# Reading side-chain swaps in a minibinder for a Serratia lipoprotein

The target is a putative type VI secretion system (T6SS) immunity periplasmic lipoprotein from Serratia. Its site spans several strands and adjoining loops, mixing aromatic, polar and charged side chains.

Target sequence: MMKKKLILGTVFLLSGCPGHQDPIVIEHPAQVTMKDNNVCISISEKDWEYITSVQLYSESGQRFFKTFSDPVTRPHVATGACLPIFGFNFMPQNTYSTYYSLGKKDAGKERTFAISFTILRTSTGGLEITPK

Starting minibinder, 69 residues: QEDEFDELVYQFQQNGNLDNDEDFERFIREMKKLLKKFGGKSFKRKKRELKRLKRHYRNYRRFLKKKKQ

The predicted pose of the binder on its target:
């Protein structure tokens, strides 16, 4: 009988809880601009220049996810340069969420940089990006 | 040479089910079993890969909630 009461004290640790909420992940800011009629997502913080993963989502249902587990083949992107988008289509009148995780050259640490935005066509036919 | 862990990562990137928490948790449990086969740098690299898959799933589920608002 006492052994069963000990089980009550540890049930949370011994059983899976469906729907358990994940810890909050710290997201660092990315920037987005229009550059030569193309979307340019960039990181202003120095020393995070090696892409470890990319996640791109559109409200219309387009998604892209890729990881770069091999340190030798990771894409390198200089601070402030446009991050690669791997053929992902950014269309007007649509909303996007983008996530890049980047590491330092030989370090195991990485950070997630994120930005969400809407692309709108203006009344004059131009394109405008509105951060979300 | 790819291994079973790397193949499942690739398949999840292409065709992973992102709409069902129970299916994802089962997939993660299977990946954790495979992870036990590795040690050293390979284990550390694959463990980080698994964290990226979990983050991807969480970010997508959160995005779906925002879309419904």
């Amino acid at each position: 009988m006492m052994k069963k009461k000990l089980i009550l004290g540890t049930v949370f640790l011994l059983s899976g809880c469906p729907g358990h909420q994940d810890p909050i992940v710290i997201e660092h800011p990315a920037q987005v601009t229009m550059k030569d009629n193309n979307v340019c997502i960039s990181i202003s913080e120095k020393d995070w220049e090696y892409i470890t993963s990319v996640q791109l989502y559109s409200e219309s249902g387009q998604r892209f996810f890729k990881t770069f587990s091999d340190p030798v083949t990771r894409p390198h992107v200089a601070t402030g340069a446009c991050l690669p988008i791997f053929g992902f289509n950014f269309m007007p009148q649509n909303t996007y969420s983008t996530y890049y995780s980047l590491g330092k050259k030989d370090a195991g640490k990485e950070r997630t940089f994120a930005i969400s935005f809407t692309i709108l066509r203006t009344s004059t036919g131009g394109l405008e990006i509105t951060p979300k | 040479q790819e291994d079973e862990f790397d193949e499942l990562v690739y398949q999840f990137q292409q065709n992973g089910n992102l709409d069902n928490d129970e299916d994802f948790e089962r997939f993660i449990r299977e990946m954790k079993k495979l992870l036990k086969k590795f040690g050293g740098k390979s284990f550390k690299r694959k463990k980080r890969e698994l964290k990226r898959l979990k983050r991807h799933y969480r970010n997508y589920r959160r995005f779906l909630k925002k879309k419904k608002q």

Every verdict on binding here, like every structure, comes from computation rather than experiment.

The binder starts with helix 3 along the site, helped by helix 1 and the following loop. Each design is built from and compared with the reference, meaning the best design so far. Residues belong to the binder unless marked as the target's.

## L53F + R58I

Q: Leu53 rests on target Phe65, and Arg58 grazes target Pro23 and Val25. What happens to binding with L53F + R58I?

A: It is predicted to fall sharply, so neither swap is kept. Phe53 reaches target Phe65 and Thr67, while Ile58 brushes target Asp22. The binder shifts and Arg52 leaves target Thr67, perhaps crowded out by the ring.

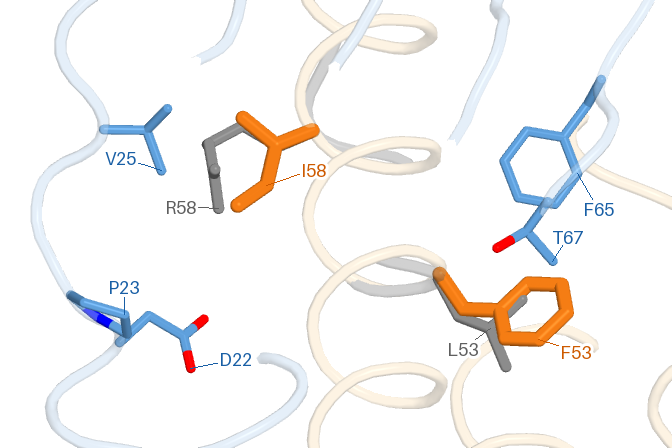
L53F and R58I (old side chains gray, new orange) beside target Asp22, Pro23, Val25, Phe65 and Thr67 (blue). Throughout, dashed lines are the polar contacts of just the one model drawn; only those that persist from model to model count as bonds in the text.

## Y10E + Q13H + R55L

Q: Tyr10 has no steady partner, Gln13 touches target Phe65 and hydrogen-bonds to target Thr67, and Arg55 bonds with target Ser101, Thr112 and Glu110. Which binds more tightly, Y10E + Q13H + R55L or the reference?

A: The reference does, by a wide predicted margin. In a shifted pose, His13 keeps only target Phe65 and Leu55 meets target Val25. Lost polar bonds may matter, but no single swap can be blamed.

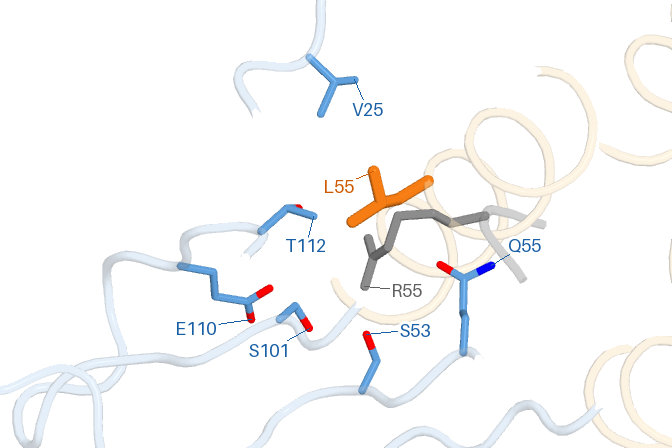
R55L with target Val25, Ser101, Glu110 and Thr112.

## Q13H + K33R

Q: Gln13 contacts target Phe65 and Thr67, while Lys33 in helix 2 makes no lasting contact. Does Q13H + K33R make a better or a worse binder?

A: A much worse one in the model, which cannot place it reliably. The mildness of K33R suggests that His13 is the difficulty in this sequence.

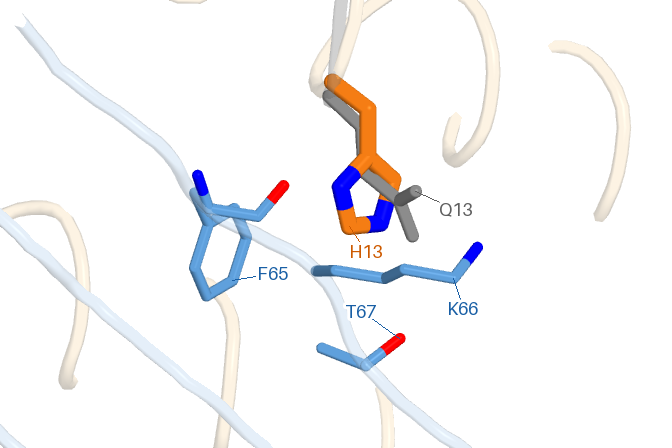
Q13H with target Phe65, Lys66 and Thr67.

## F12E + E25D + K67P

Q: Phe12 lies against target Phe65, Glu25 has no steady partner, and Lys67 hydrogen-bonds to the backbone of target Glu59. What does F12E + E25D + K67P do to binding?

A: Predicted binding drops steeply, and no dependable pose emerges. A charge probably suits the aromatic contact poorly, and proline may disturb the end of helix 3.

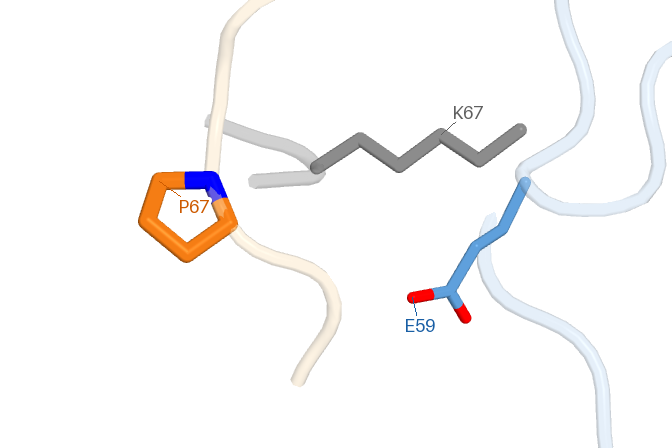
K67P laid onto the earlier design's pose, with target Glu59.

## R48P + N59I + R62G

Q: Arg48 skims target Gly108, Asn59 hydrogen-bonds to target Gln55 and touches target Tyr99, and Arg62 forms a salt bridge with target Glu27. Which holds tighter, R48P + N59I + R62G or the reference?

A: The reference is predicted to. Ile59 nestles against target Val25, Gln55 and Tyr99, but the salt bridge goes, the pose moves and His56 loses its hydrogen bonds to target Tyr57. Proline and glycine may also weaken helix 3.

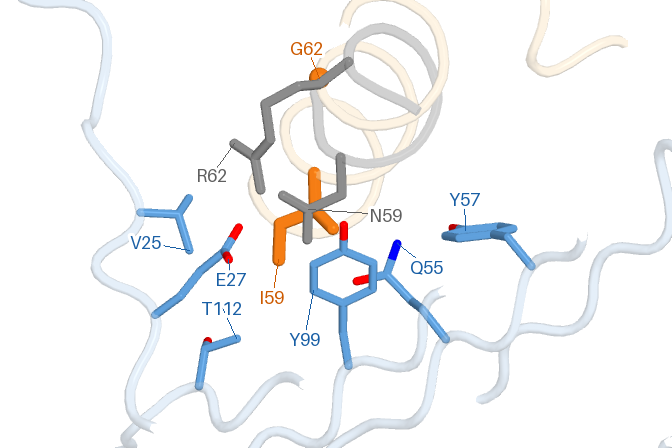
N59I and R62G with target Val25, Glu27, Gln55 and Tyr99.

## Q13H + H56I

Q: Gln13 meets target Phe65 and Thr67. His56, in helix 3, sits against target Gln55, Tyr57 and Phe65, hydrogen-bonding to the tyrosine. Is Q13H + H56I a better or a worse binder?

A: A far better one, as computed, and it becomes the reference. The pose shifts, and Ile56 packs against target Gln55 and Phe65, with a backbone hydrogen bond to the glutamine. His13 now spans target Phe65, Lys66 and Thr67, bonding to the threonine's backbone and side chain. Since earlier Q13H designs fared badly, Ile56 may seat the binder where His13 can make these bonds.

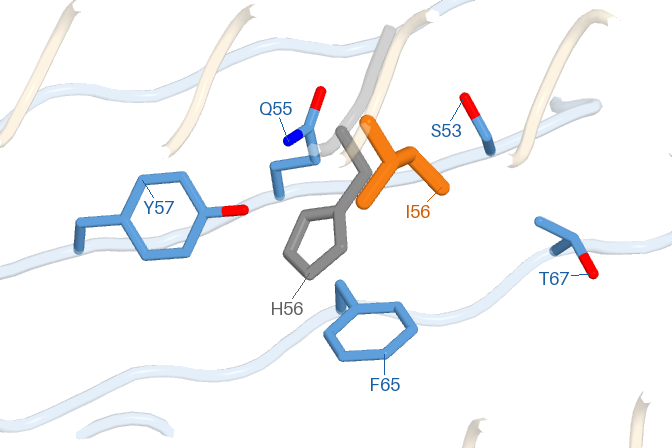
H56I with target Ser53, Gln55, Tyr57, Phe65 and Thr67.

## F12M + R48I

Q: Phe12 leans on target Phe65, and Arg48 just reaches target Gly108 and Glu110. What happens to binding with F12M + R48I?

A: It is expected to stay about level, and the reference stands. Met12 still covers target Phe65, while Ile48 has no steady partner. Position 12 seems to accept another hydrophobic side chain.

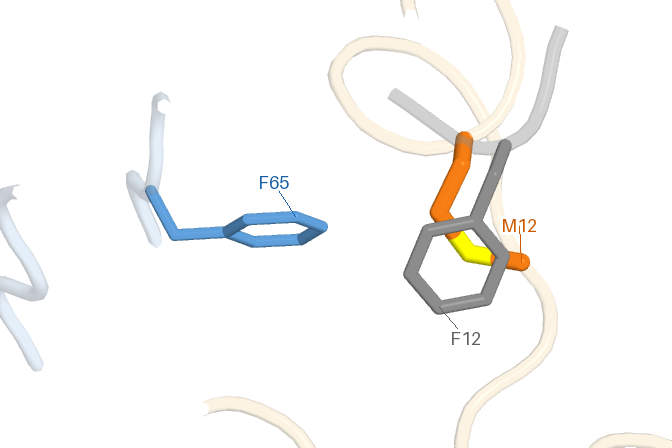
F12M with target Phe65.

## R62H + F63M

Q: Arg62 pairs with target Glu27, and Phe63 lies across target Tyr57, Ser58, Glu59 and Ser97. Which binds more tightly, R62H + F63M or the reference?

A: The prediction strongly favors the reference and leaves the variant's placement uncertain. Short, mostly neutral histidine probably cannot replace the salt bridge, and methionine lacks the ring's broad face.

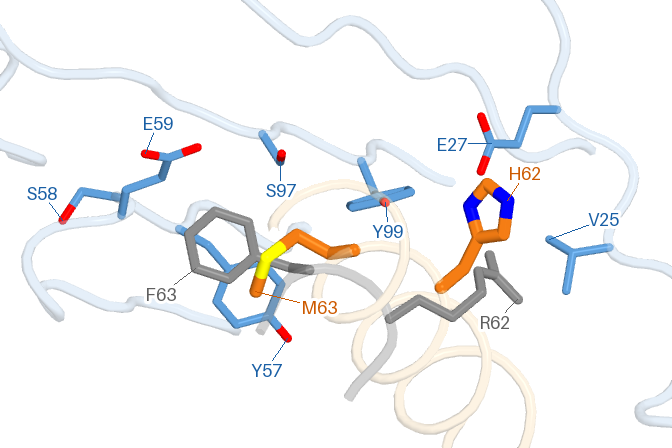
R62H and F63M with target Glu27, Tyr57, Ser58, Glu59 and Ser97.

## Y10E + E25R + R55L

Q: Tyr10 and Glu25 lack steady contacts. Arg55 hydrogen-bonds to target Ser53, Ser101 and Thr112 and pairs with target Glu110. Does Y10E + E25R + R55L give a better or a worse binder?

A: A better one by prediction, and all three swaps carry forward. Leu55 trades the polar network for hydrophobic contact with target Val25, while Glu10 and Arg25 stay unengaged. Leucine may be cheaper to bury than arginine. However, Y10E and R55L fared badly earlier, so the gain may depend on Ile56, Arg25 or both.

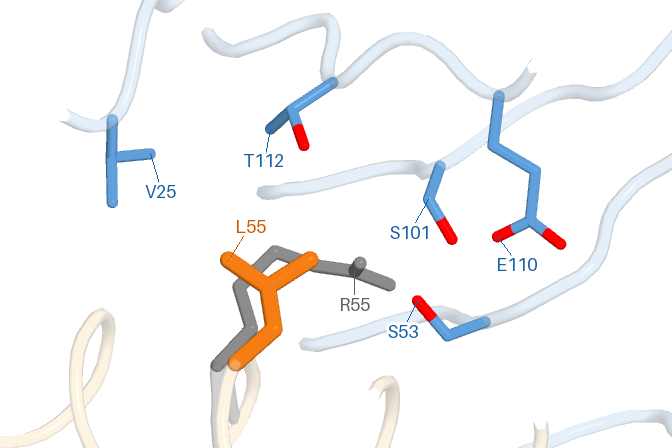
R55L with target Val25, Ser53, Ser101, Glu110 and Thr112.

## L18R + N59D + R62N

Q: Loop residue Leu18 touches target Phe65, Asn59 meets target Gln55 and Tyr99, and Arg62 pairs with target Glu27. How does binding respond to L18R + N59D + R62N?

A: Modelled binding falls a long way, with no trustworthy pose. Arginine puts charge at a hydrophobic contact, and the other swaps make helix 3 more negative near target Glu27. Either could hurt.

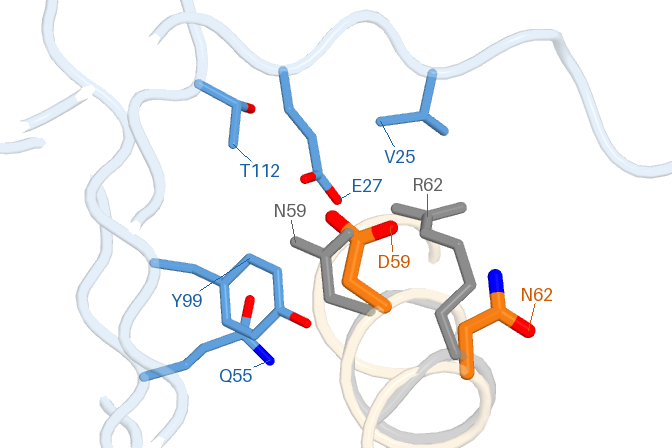
N59D and R62N laid onto the earlier design's pose, with target Glu27, Gln55 and Tyr99.

## E49R + I56H

Q: Glu49 hydrogen-bonds to target Thr67, and Ile56 rests on target Gln55 and Phe65. Which binds tighter, E49R + I56H or the reference?

A: The reference, by a large computed margin, and the variant cannot be placed with confidence. This fits His13 depending on Ile56, though the charge reversal at position 49 could also be responsible.

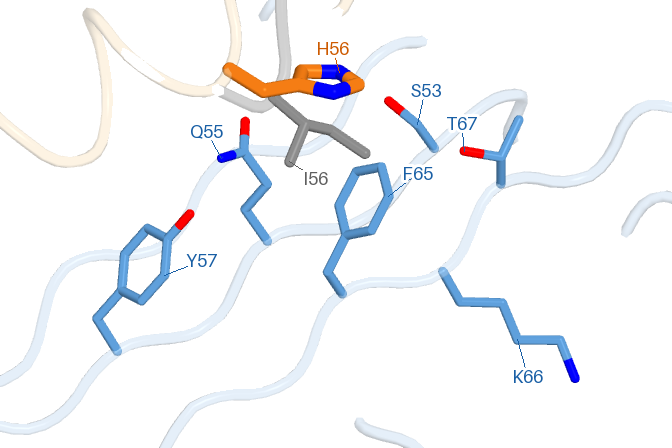
I56H with target Gln55, Tyr57, Phe65 and Thr67.

## H13Y + Y60R

Q: His13 bonds to target Thr67, while Tyr60 lies on target Tyr57 and hydrogen-bonds to target Arg63. Is H13Y + Y60R a better or a worse binder?

A: A far worse one in the prediction, which settles on no clear pose. Tyrosine may be too large for histidine's bonding geometry, and Arg60 may repel target Arg63.

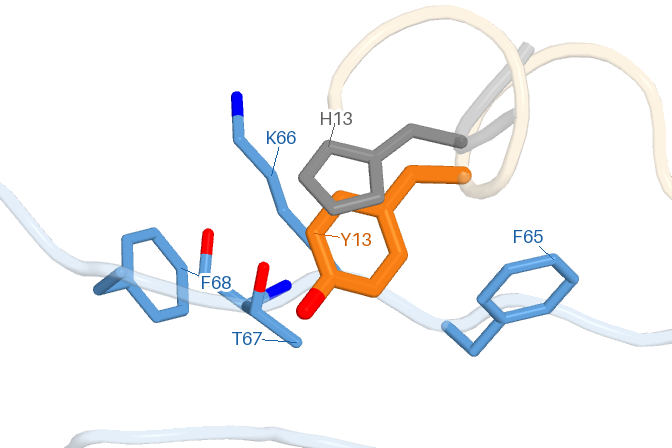
H13Y laid onto the earlier design's pose, with target Phe65, Lys66, Thr67 and Phe68.

## H13Q + R45E

Q: His13 spans target Phe65 to Thr67, and Arg45 in helix 3 touches target Ser69. What happens to binding with H13Q + R45E?

A: It is predicted to weaken greatly. Neither new residue holds a contact, and the binder moves so that helix 2 replaces Phe12 and Leu18 on target Phe65. His13, Arg45 or both probably help fix the orientation.

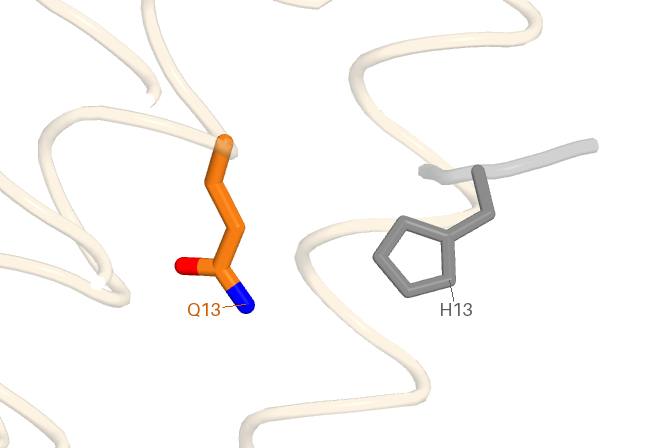
H13Q, with the earlier binder laid onto the variant's pose.

## L18A + D19V + R58Q

Q: Leu18 covers target Phe65, while Asp19 and Arg58 form salt bridges with target Arg63 and Asp22, respectively. Which holds tighter, L18A + D19V + R58Q or the reference?

A: The reference is far ahead in the model. Ala18 only grazes target Arg63, Val19 makes a backbone hydrogen bond with it, and Gln58 meets target Pro23. These contacts apparently cannot repay the lost salt bridges and leucine packing.

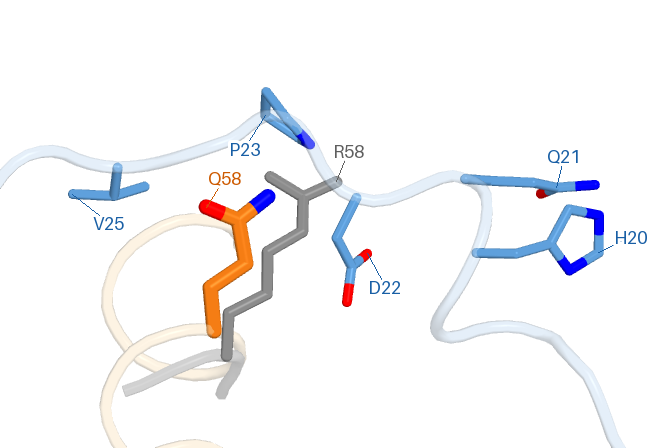
R58Q with target His20, Gln21, Asp22, Pro23 and Val25.

## N17D + E49Y

Q: Loop residue Asn17 has no steady partner, and Glu49 hydrogen-bonds to target Thr67. Does N17D + E49Y make a better or a worse binder?

A: A much worse one, as modelled. Asp17 stays unengaged, Tyr49 merely brushes target Ser69, and the binder shifts, taking Phe12 off target Phe65. Glutamate's bond may help hold the helices in position.

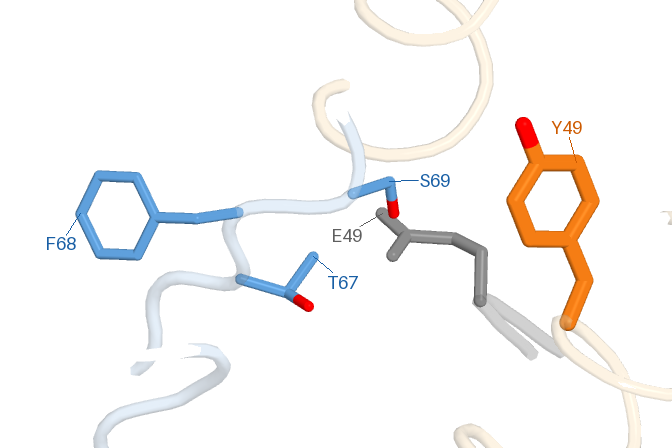
E49Y with target Thr67, Phe68 and Ser69.

## F12Y + R45P + R52F

Q: Phe12 touches target Phe65, Arg45 touches target Ser69, and Arg52 rests on target Thr52 while pairing with target Glu110. What does F12Y + R45P + R52F do to binding?

A: Predicted binding drops heavily, leaving no reliable pose. Phenylalanine cannot form the salt bridge and proline may distort helix 3, so F12Y cannot be judged separately.

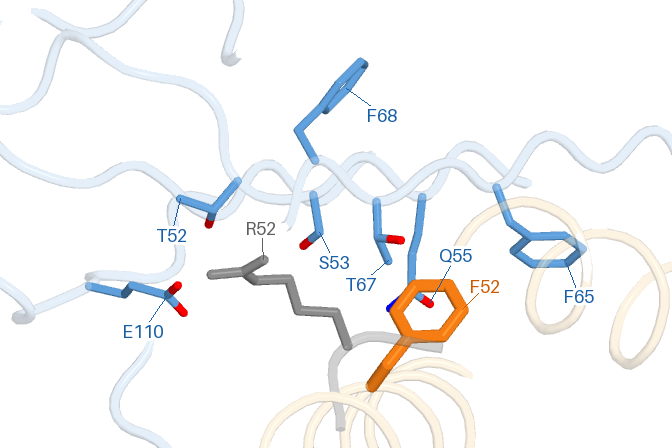
R52F with target Thr52, Phe65, Thr67 and Glu110.

## H13F + R62M + K67L

Q: His13, Arg62 and Lys67 make polar bonds to target Thr67, Glu27 and Glu59, respectively. Which binds more tightly, H13F + R62M + K67L or the reference?

A: The reference is expected to. In a shifted pose, Phe13 touches only target Phe65, Met62 skims target Glu27 and Tyr99, and Leu67 rests on target Glu59. Packing alone seems unable to replace those bonds.

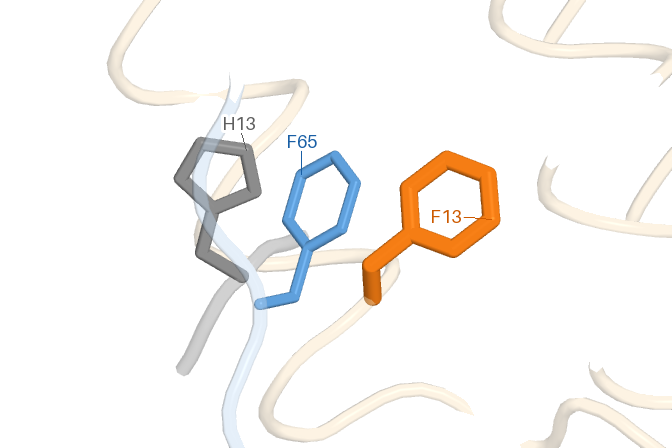
H13F with target Phe65, the earlier binder laid onto the variant's pose.

## What this target wants

The best design is Y10E + Q13H + E25R + R55L + H56I. It has a confidently modelled interface and is predicted to bind far better than the start.

Final sequence: QEDEFDELVEQFHQNGNLDNDEDFRRFIREMKKLLKKFGGKSFKRKKRELKRLKLIYRNYRRFLKKKKQ

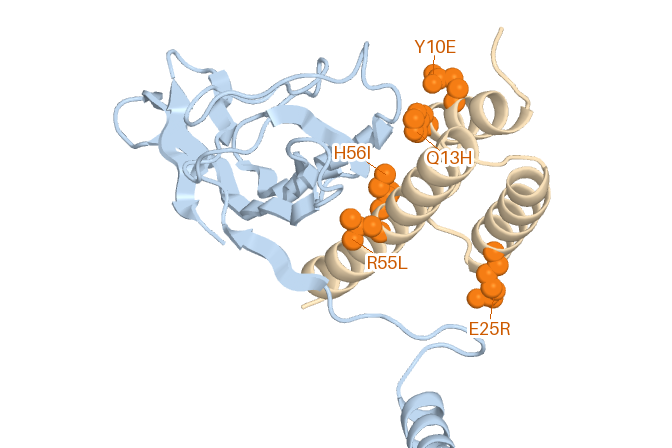
The whole final complex, with the target pale blue, the binder pale orange and side chains changed from the start as orange spheres.

The predictions favor hydrophobic cover for target Phe65, supplied by Phe12 (or methionine), Leu18 and Ile56. Beside it, they favor His13 and Glu49 hydrogen-bonding to target Thr67, although histidine does well only in designs that also carry Ile56. Along helix 3, the favored design sets Leu55 on target Val25, neutral Asn59 at target Gln55, and aromatic Tyr60 and Phe63 on target Tyr57.

Around that patch, the predictions favor complementary charges: Arg52, Arg58 and Arg62 facing target Glu110, Asp22 and Glu27, and Asp19 facing target Arg63.

Because every design combines swaps, rules for single positions remain inferences. The predictions argue against charge at positions 12 and 18, proline or glycine in helix 3, larger rings at position 13, and giving up the salt bridges around the patch.